Design review of a nanobody against a bacterial AraC family transcriptional regulator

Target, the AraC family transcriptional regulator (possibly a single domain of it): MSAKLMLNERHSLSEISFVEIVVWRLPLPLSGSHHDFKYRLALIVNGRCVLRYDNEAGKGDHRHKGEEEIPYFFTTPQALLYDFWQNVDNWRP

Starting nanobody, numbered sequentially rather than by an antibody scheme: QVQLQESGGGLVQPGGSLRLSCAASGFIFYWFPMSWVRQAPEKGLEWVSTIDYDGGETYYKDSVKGRFTVSRDNAKNTLYLQMNSLKPEDAAQYYCARSGNPPPKGVGGRILLRGQGTQVTVSS

The two are predicted to dock like this:
């Protein structure tokens, strides 16, 4: 049993911005996780990551709002994508 | 490869009904909200309706509320739009679209992908 790539997309939003969305389903949860997904969702503006949701860094499910790192309460990949796009749509410089 | 393919358009009289279908492939359909948008000649894209990934919430442009019903069958990777009481102003090319998010204030969400469309013509 091996990790399965569930989603791997990049969408240009403007001349200077894009999102990257990567989600894997793992055969076993990451250490300390109660779910079997690994993900990285990012909004990049002018070459800088301004929003991110990830659980890859060994810190559990979390998100970044500017420089602030905040715990994220993961439920489903559908809710994760919904929450990410809400933040993308509401993001202001 | 990601595809969205609309069907079910055609010619109807005012007051008539049509049901549009959209077959999705190449992505995990039930992870995404889906929308219908339309474009009449010499007009921009107009948002019509959005449905959440599980079908729990639906959203409609005011001018189609009560006449149009959006639905989805996640087991069949298919989006539907039931259009009743059609009016001449509903005539347009209708597109199935994968949305980034449902509209928060009655306008369409960000459109990530759309199909080729299906033509709806309403003639008196």
């Amino acid at each position: 049993m091996s990790a399965k790539l569930m989603l791997n997309e990049r969408h240009s939003l403007s001349e200077i911005s894009f999102v990257e969305i990567v989600v894997w389903r793992l055969p076993l949860p990451l250490s300390g996780s109660h779910h079997d997904f690994k993900y990285r969702l990012a909004l990049i503006v002018n070459g800088r990551c301004v929003l991110r949701y990830d659980n890859e860094a060994g810190k559990g499910d979390h998100r970044h709002k500017g420089e602030e790192e905040i715990p994220y309460f993961f439920t489903t990949p559908q809710a994760l994508l919904y929450d990410f796009w809400q933040n993308v749509d509401n993001w202001r410089p | 490869q990601v595809q969205l393919q609309e069907s079910g358009g055609g010619l109807v009289q005012p007051g008539g009904s049509l049901r549009l279908s959209c077959a999705a492939s190449g992505f995990i359909f039930y992870w995404f909200p889906m929308s219908w948008v339309r474009q009449a000649p010499e007009k921009g894209l107009e948002w019509v309706s959005t449905i959440d990934y599980d079908g729990g919430e639906t959203y409609y442009k005011d001018s189609v509320k009560g006449r149009f019903t959006v639905s989805r069958d996640n087991a069949k990777n298919t989006l539907y739009l039931q259009m009743n009481s059609l009016k001449p102003e509903d005539a347009a090319q209708y597109y199935c679209a994968r949305s980034g998010n449902p509209p928060p204030k009655g306008v369409g969400g960000r459109i990530l992908l759309r199909g080729q469309g299906t033509q709806v013509t309403v003639s008196s």

All structures and binding effects described here were computed, and none was measured.

Round 1. Predicted binding to the target under W31I and R98Y was severely impaired. In the starting design, the binder's CDR1 residue Trp31 lay against target Met6, Leu7, Val23, Phe37, Pro77, Gln78 and Leu81, while Arg98 in CDR3 formed a salt bridge with target Glu9. The variant could not be placed reliably on the target. Isoleucine probably covered too little of that largely hydrophobic patch, and tyrosine lacks arginine's charge, but either edit could have caused the loss. The starting design remained the baseline.

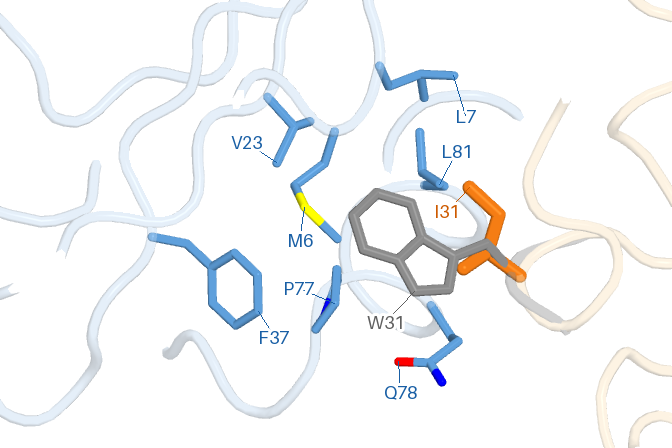
W31I overlaid on the earlier pose, with the old side chain gray, the new one orange and target residues, including Leu7, Phe37 and Leu81, blue. Dashes in these pictures mark polar contacts in a single prediction; the discussion ignores those that don't recur across predictions.

Round 2. With I28R, W31Y and F32R in CDR1, the binder was predicted to hold the target far more loosely. Its Ile28 had touched target Met6, and its Phe32 had rested on target Leu7 and Leu81. No dependable pose emerged. Placing charges beside nonpolar residues while shrinking the ring at position 31 plausibly spoiled the loop's fit.

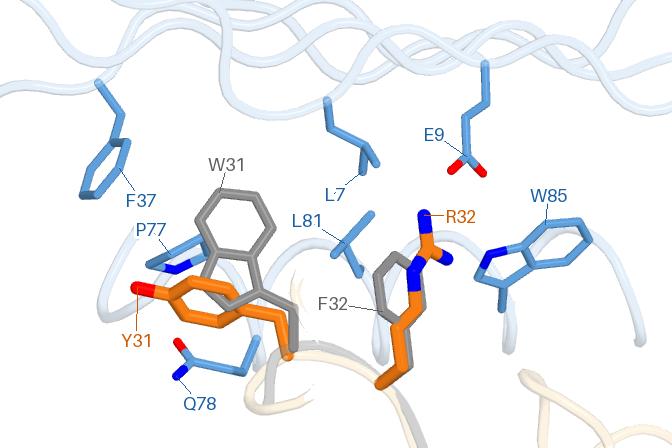
W31Y and F32R overlaid on the earlier pose, near target Leu7, Phe37 and Leu81.

Round 3. Relative to the baseline, R110Y and L112T in CDR3 strengthened the predicted association. Binder Arg110 had contacted target Leu13 and Trp85 and formed a salt bridge with Asp89. Tyr110 gave up the bridge but lay against the same residues, and Thr112 kept leucine's contacts with target His11 and Trp85. An aromatic ring may suit the Leu13 and Trp85 surface better than a flexible charged chain, although the edits were not separated. Both were carried forward.

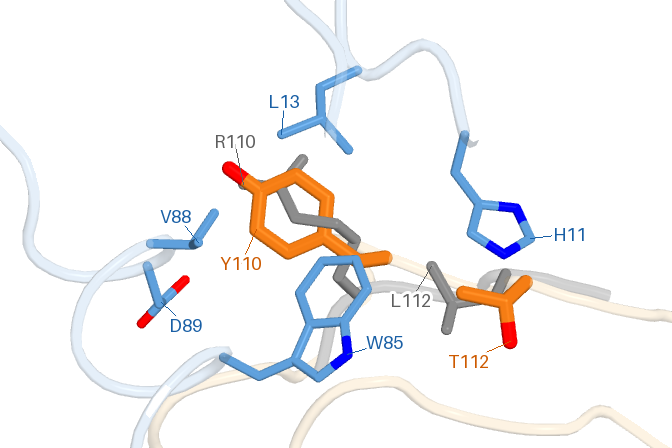
R110Y and L112T beside target His11, Leu13, Trp85 and Asp89.

Round 4. Modelled binding under I28W, Y53W and P102W was greatly impaired. Binder Trp28 kept the contact with target Met6 and added a hydrogen bond to its backbone. In CDR2, Trp53 reached target Tyr82 as well as Gln78, which tyrosine had already touched, and in CDR3, Trp102 met Tyr82 as proline had. These retained and added contacts did not explain the loss.

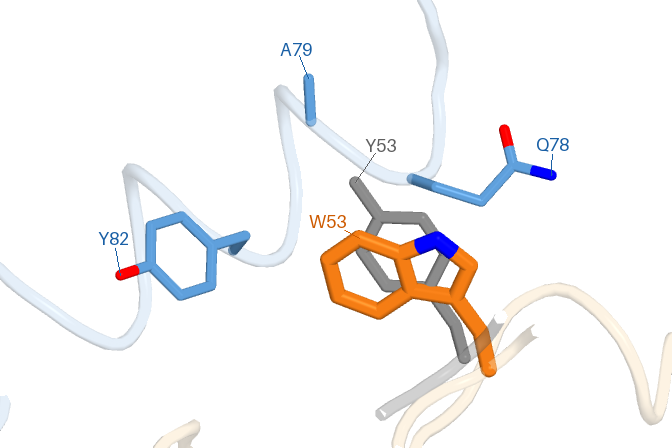
Y53W beside target Gln78, Ala79 and Tyr82.

Round 5. Once I28L, Y53M and G106H were introduced, the binder was expected to bind much more loosely. Its Leu28 still met target Met6, Met53 shifted from target Gln78 to Tyr82, and His106 in CDR3 only grazed target Asp89, like the glycine before it. Elsewhere, binder Trp31 lost target Phe37 and binder Phe32 lost target Leu81, suggesting that the combination unsettled the hydrophobic seating of CDR1.

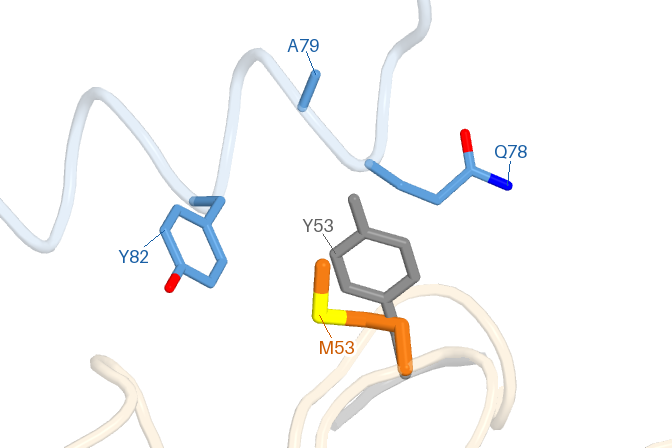
Y53M near target Gln78, Ala79 and Tyr82.

Round 6. Compared with the baseline, Y30T and R98L sharply weakened the computed association. The binder gave up the CDR1 ring that had rested on target Gln78 and the charge that had paired with target Glu9, and its placement became uncertain. Leucine cannot compensate a carboxylate, so the missing salt bridge was a likely contributor.

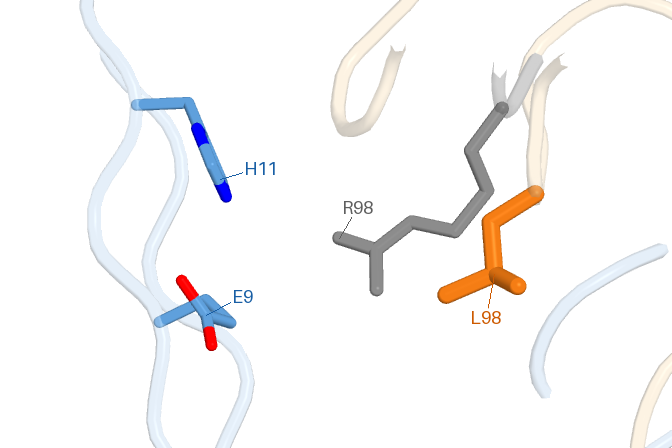
R98L with target Glu9 and His11.

Round 7. Predicted binding under W31L and T112A was badly impaired. Alanine shortened the binder side chain that had met target His11 and Trp85, and leucine replaced the broad indole at position 31. Without a trustworthy pose, new contacts could not be assigned. Taken with rounds 1 and 2, this suggested that the target patch around Phe37 needs tryptophan's size and shape as well as hydrophobicity.

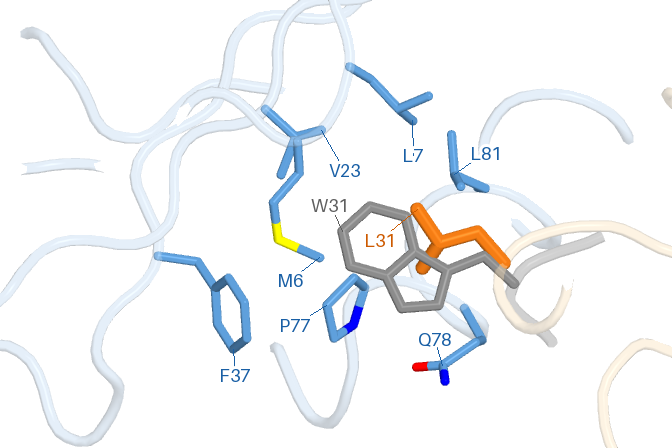
W31L with target Met6, Leu7, Val23, Phe37 and Leu81.

Round 8. With Y30D, Y53W and G109R, the binder was predicted to bind more tightly. Its Asp30 only brushed target Gln78, where tyrosine had made fuller contact, while Trp53 stayed against Gln78. In CDR3, Gly109 had lacked a steady partner, whereas Arg109 lay along target Asp89 and hydrogen bonded to its backbone. That attachment may have outweighed the nearby positive charge of target Arg92. Y53W had also appeared in the round 4 loss, so its own effect was unresolved. All three edits joined the baseline.

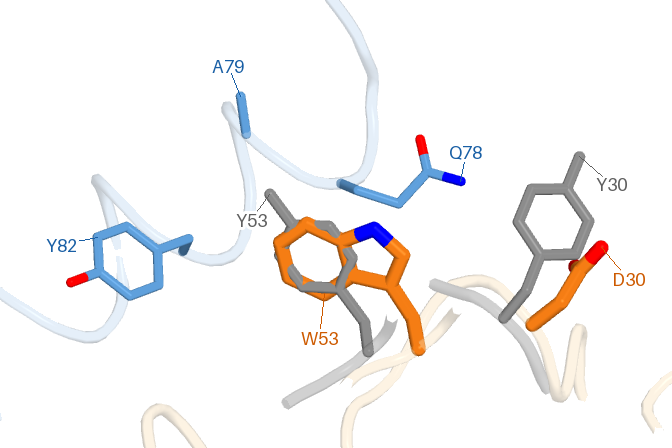
Y53W and Y30D beside target Gln78, Ala79 and Tyr82.

Round 9. Against the new baseline, G100Y and P102L in CDR3 weakened the modelled association. Binder Gly100 had scarcely reached target Trp85, while Tyr100 hydrogen bonded to target Glu9 and contacted His11, Ile21 and Trp85. Binder Leu102 met target Tyr82, which proline no longer held steadily, and Tyr110 gained a hydrogen bond to target Asp89. However, binder Phe32, Arg109 and Thr112 lost their packing against target Leu81, Asp89 and Trp85, respectively. The added bulk may have displaced more useful contacts.

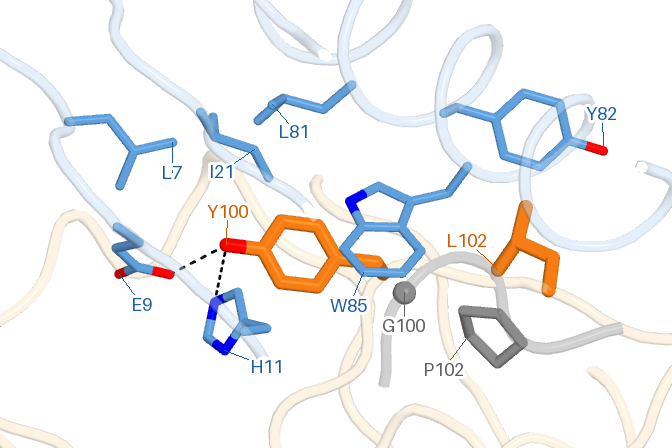
G100Y and P102L with target Glu9, His11, Ile21, Tyr82 and Trp85.

Round 10. Computed binding under I28D and D30K was strongly impaired. Binder Asp28 retained little of isoleucine's contact with target Met6, and Lys30 stayed as peripheral to target Gln78 as aspartate had been. A short, charged side chain is a poor partner for methionine, which may explain the loss, though the charge reversal at position 30 could also have mattered.

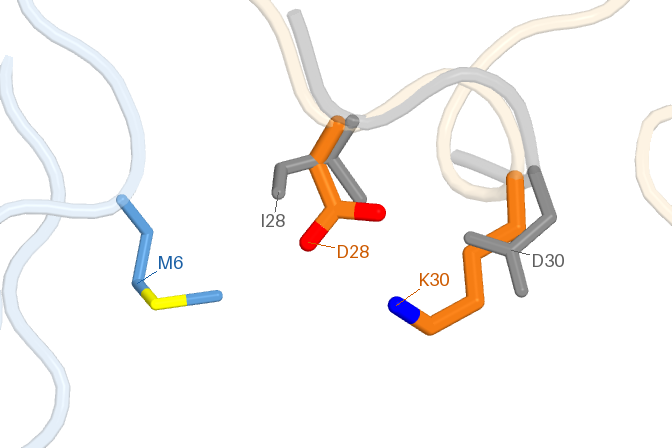
I28D and D30K with target Met6.

Round 11. Once R98S, G100R, N101G and Y110F were made in CDR3, the binder was predicted to bind far more loosely. The salt bridge to target Glu9 passed from binder position 98 to Arg100. Asn101 had contacted target Tyr82, Trp85 and Gln86, but glycine only skimmed Trp85. Binder Phe110 kept target Trp85 while losing Leu13, Val88 and Asp89. Although binder Pro102 picked up Trp85 and Gln86, Trp31 lost target Leu81 and Arg109 lost its packing with Asp89. Relocating the bridge apparently could not offset the thinner interface.

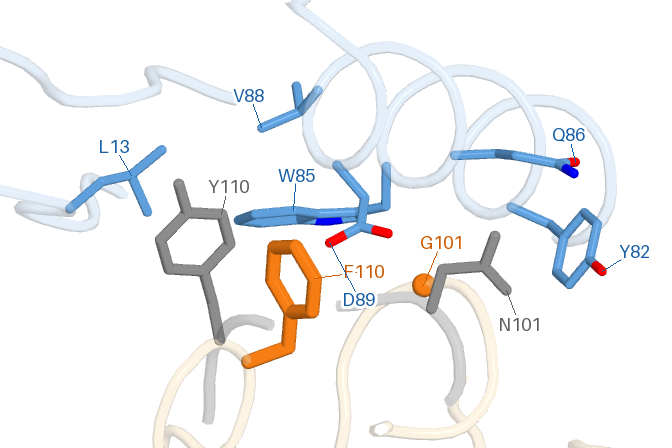
Y110F and N101G near target Leu13, Tyr82, Trp85, Gln86 and Asp89.

Round 12. Relative to the baseline, F27I, I28Q, R98N and N101G greatly weakened the predicted association. Binder Phe27 in CDR1 had been marginal to target Glu9, but Ile28 had covered target Met6, Arg98 had paired with Glu9, and Asn101 had lain on the target helix around Trp85. The variant had no reliable placement, plausibly because both loops lost support together.

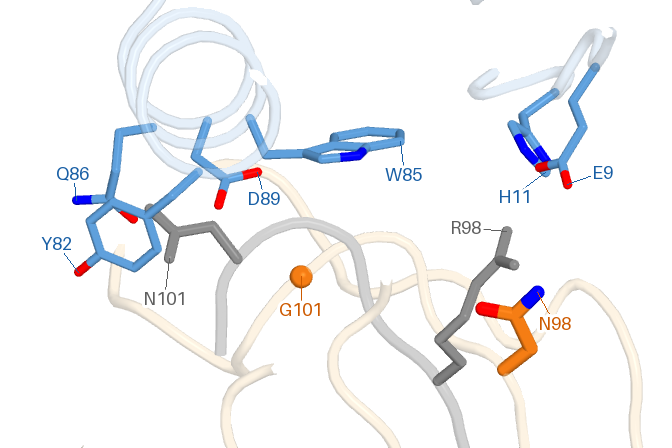
N101G and R98N with target Glu9, Tyr82, Trp85 and Gln86.

Round 13. Modelled binding under I28P, G100A, N101D and P102L was improved. Binder Pro28 reached target Leu7 in addition to Met6, and Ala100 made firmer contact with target Trp85 than glycine had. Leu102 only brushed target Tyr82. Asp101 lost asparagine's helix contacts and sat near the like charge of target Asp89. Binder Arg109 was no longer close to target Arg92, and Tyr110 lost target Val88. Compact nonpolar packing may have outweighed the apparent cost of Asp101, but no edit was isolated. All four were carried forward.

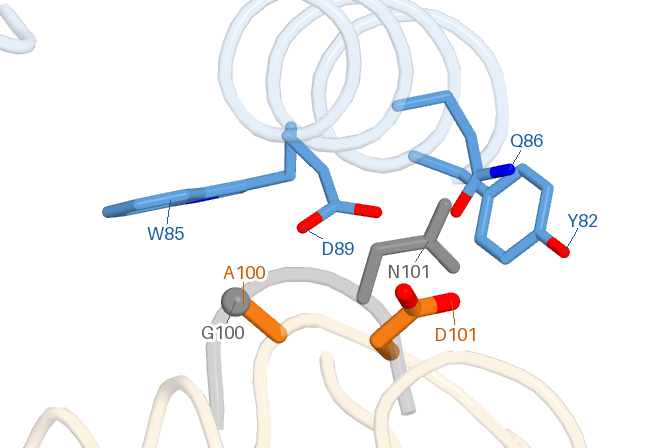
N101D and G100A beside target Tyr82, Trp85, Gln86 and Asp89.

Round 14. With D30T, R98G and Y110Q, the binder was expected to hold the target much more loosely. In the baseline, its Asp30 made a backbone hydrogen bond to target Gln78, Arg98 paired with target Glu9, and Tyr110 covered target Leu13, Trp85 and Asp89. The variant's pose was unresolved, with the lost salt bridge and aromatic ring the likeliest causes.

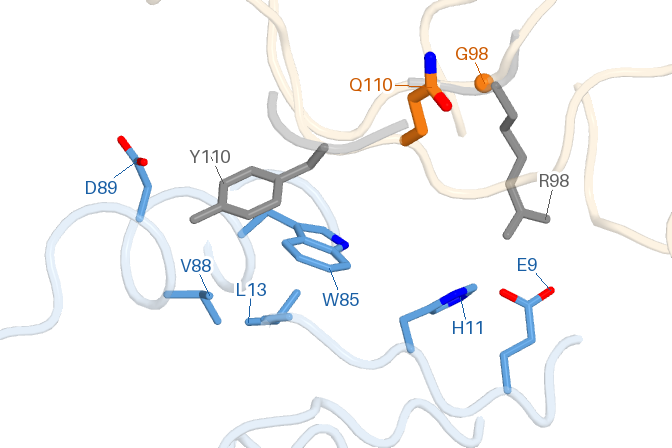
Y110Q and R98G overlaid on the earlier pose, near target Glu9, Leu13, Trp85 and Asp89.

Round 15. Compared with the baseline, A100E, L102F, K105R and Y110G in CDR3 weakened the computed association. Binder Glu100 kept contact with target Trp85, and Phe102 remained peripheral, near target Tyr82 and Gln86. Arg105 formed a salt bridge with target Asp89, whereas lysine had only grazed Gln86. Gly110 held none of tyrosine's contacts, and binder Trp53 lost Tyr82. The new bridge seemingly did not repay the lost aromatic packing.

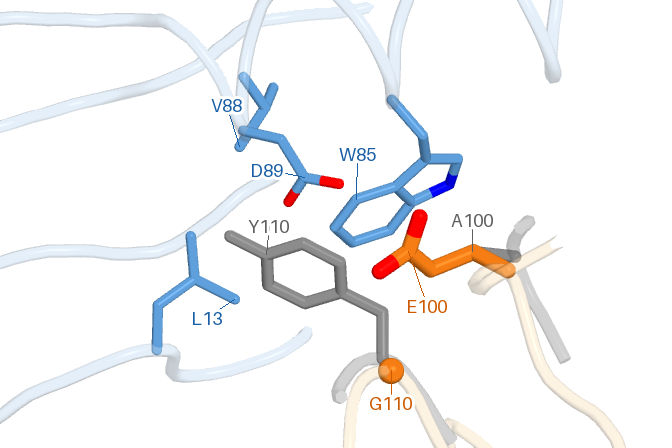
Y110G and A100E with target Leu13, Trp85, Val88 and Asp89.

Round 16. Predicted binding under P28I, A100Y, D101Q and Y110H was severely impaired. Binder Tyr100 kept target Trp85, added Ile21 and Leu81, and hydrogen bonded to Glu9. Gln101 removed the like-charge pairing and hydrogen bonded to target Gln86, Asp89 and the Trp85 backbone. However, binder Ile28 lost target Leu7, His110 had no steady contact, and Trp31 lost Leu81. As in round 9, new hydrogen bonds appeared not to compensate for disturbed packing.

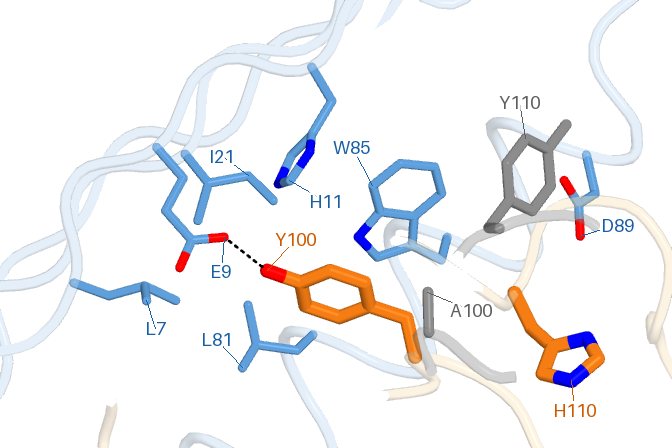
A100Y and Y110H near target Glu9, Leu13, Ile21, Leu81 and Trp85.

The round 13 design was the best overall, with a confidently modelled interface and far better predicted binding than the start. It carried I28P, Y30D, Y53W, G100A, N101D, P102L, G109R, R110Y and L112T.

Final nanobody: QVQLQESGGGLVQPGGSLRLSCAASGFPFDWFPMSWVRQAPEKGLEWVSTIDWDGGETYYKDSVKGRFTVSRDNAKNTLYLQMNSLKPEDAAQYYCARSADLPPKGVGRYITLRGQGTQVTVSS

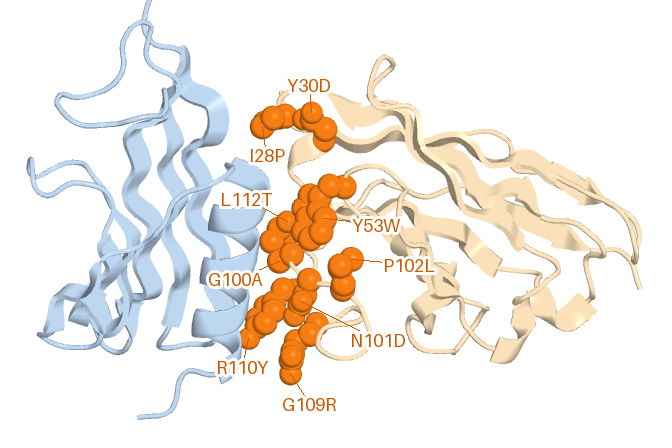
The whole final complex, with the target pale blue, the binder pale orange and side chains that differ from the start as orange spheres.

The predictions favor a binder that keeps Trp31 and Phe32 on the target's hydrophobic patch around Leu7 and Leu81, Arg98 opposite target Glu9, and Tyr110 across target Leu13, Trp85 and Asp89. Every variant that replaced one of these fared worse, although always alongside other edits. In support, they favor compact residues on the binder: proline at 28 against target Met6 and Leu7, and alanine at 100 and threonine at 112 against target Trp85. Binder Trp53 on target Gln78 and Tyr82, and Arg109 in a salt bridge with target Asp89, complete the favored set. The predictions argue against charged residues facing Met6 and Leu7, smaller side chains at binder position 31, bulky ones at 100, and extra polar contacts gained at the expense of the established aromatic packing.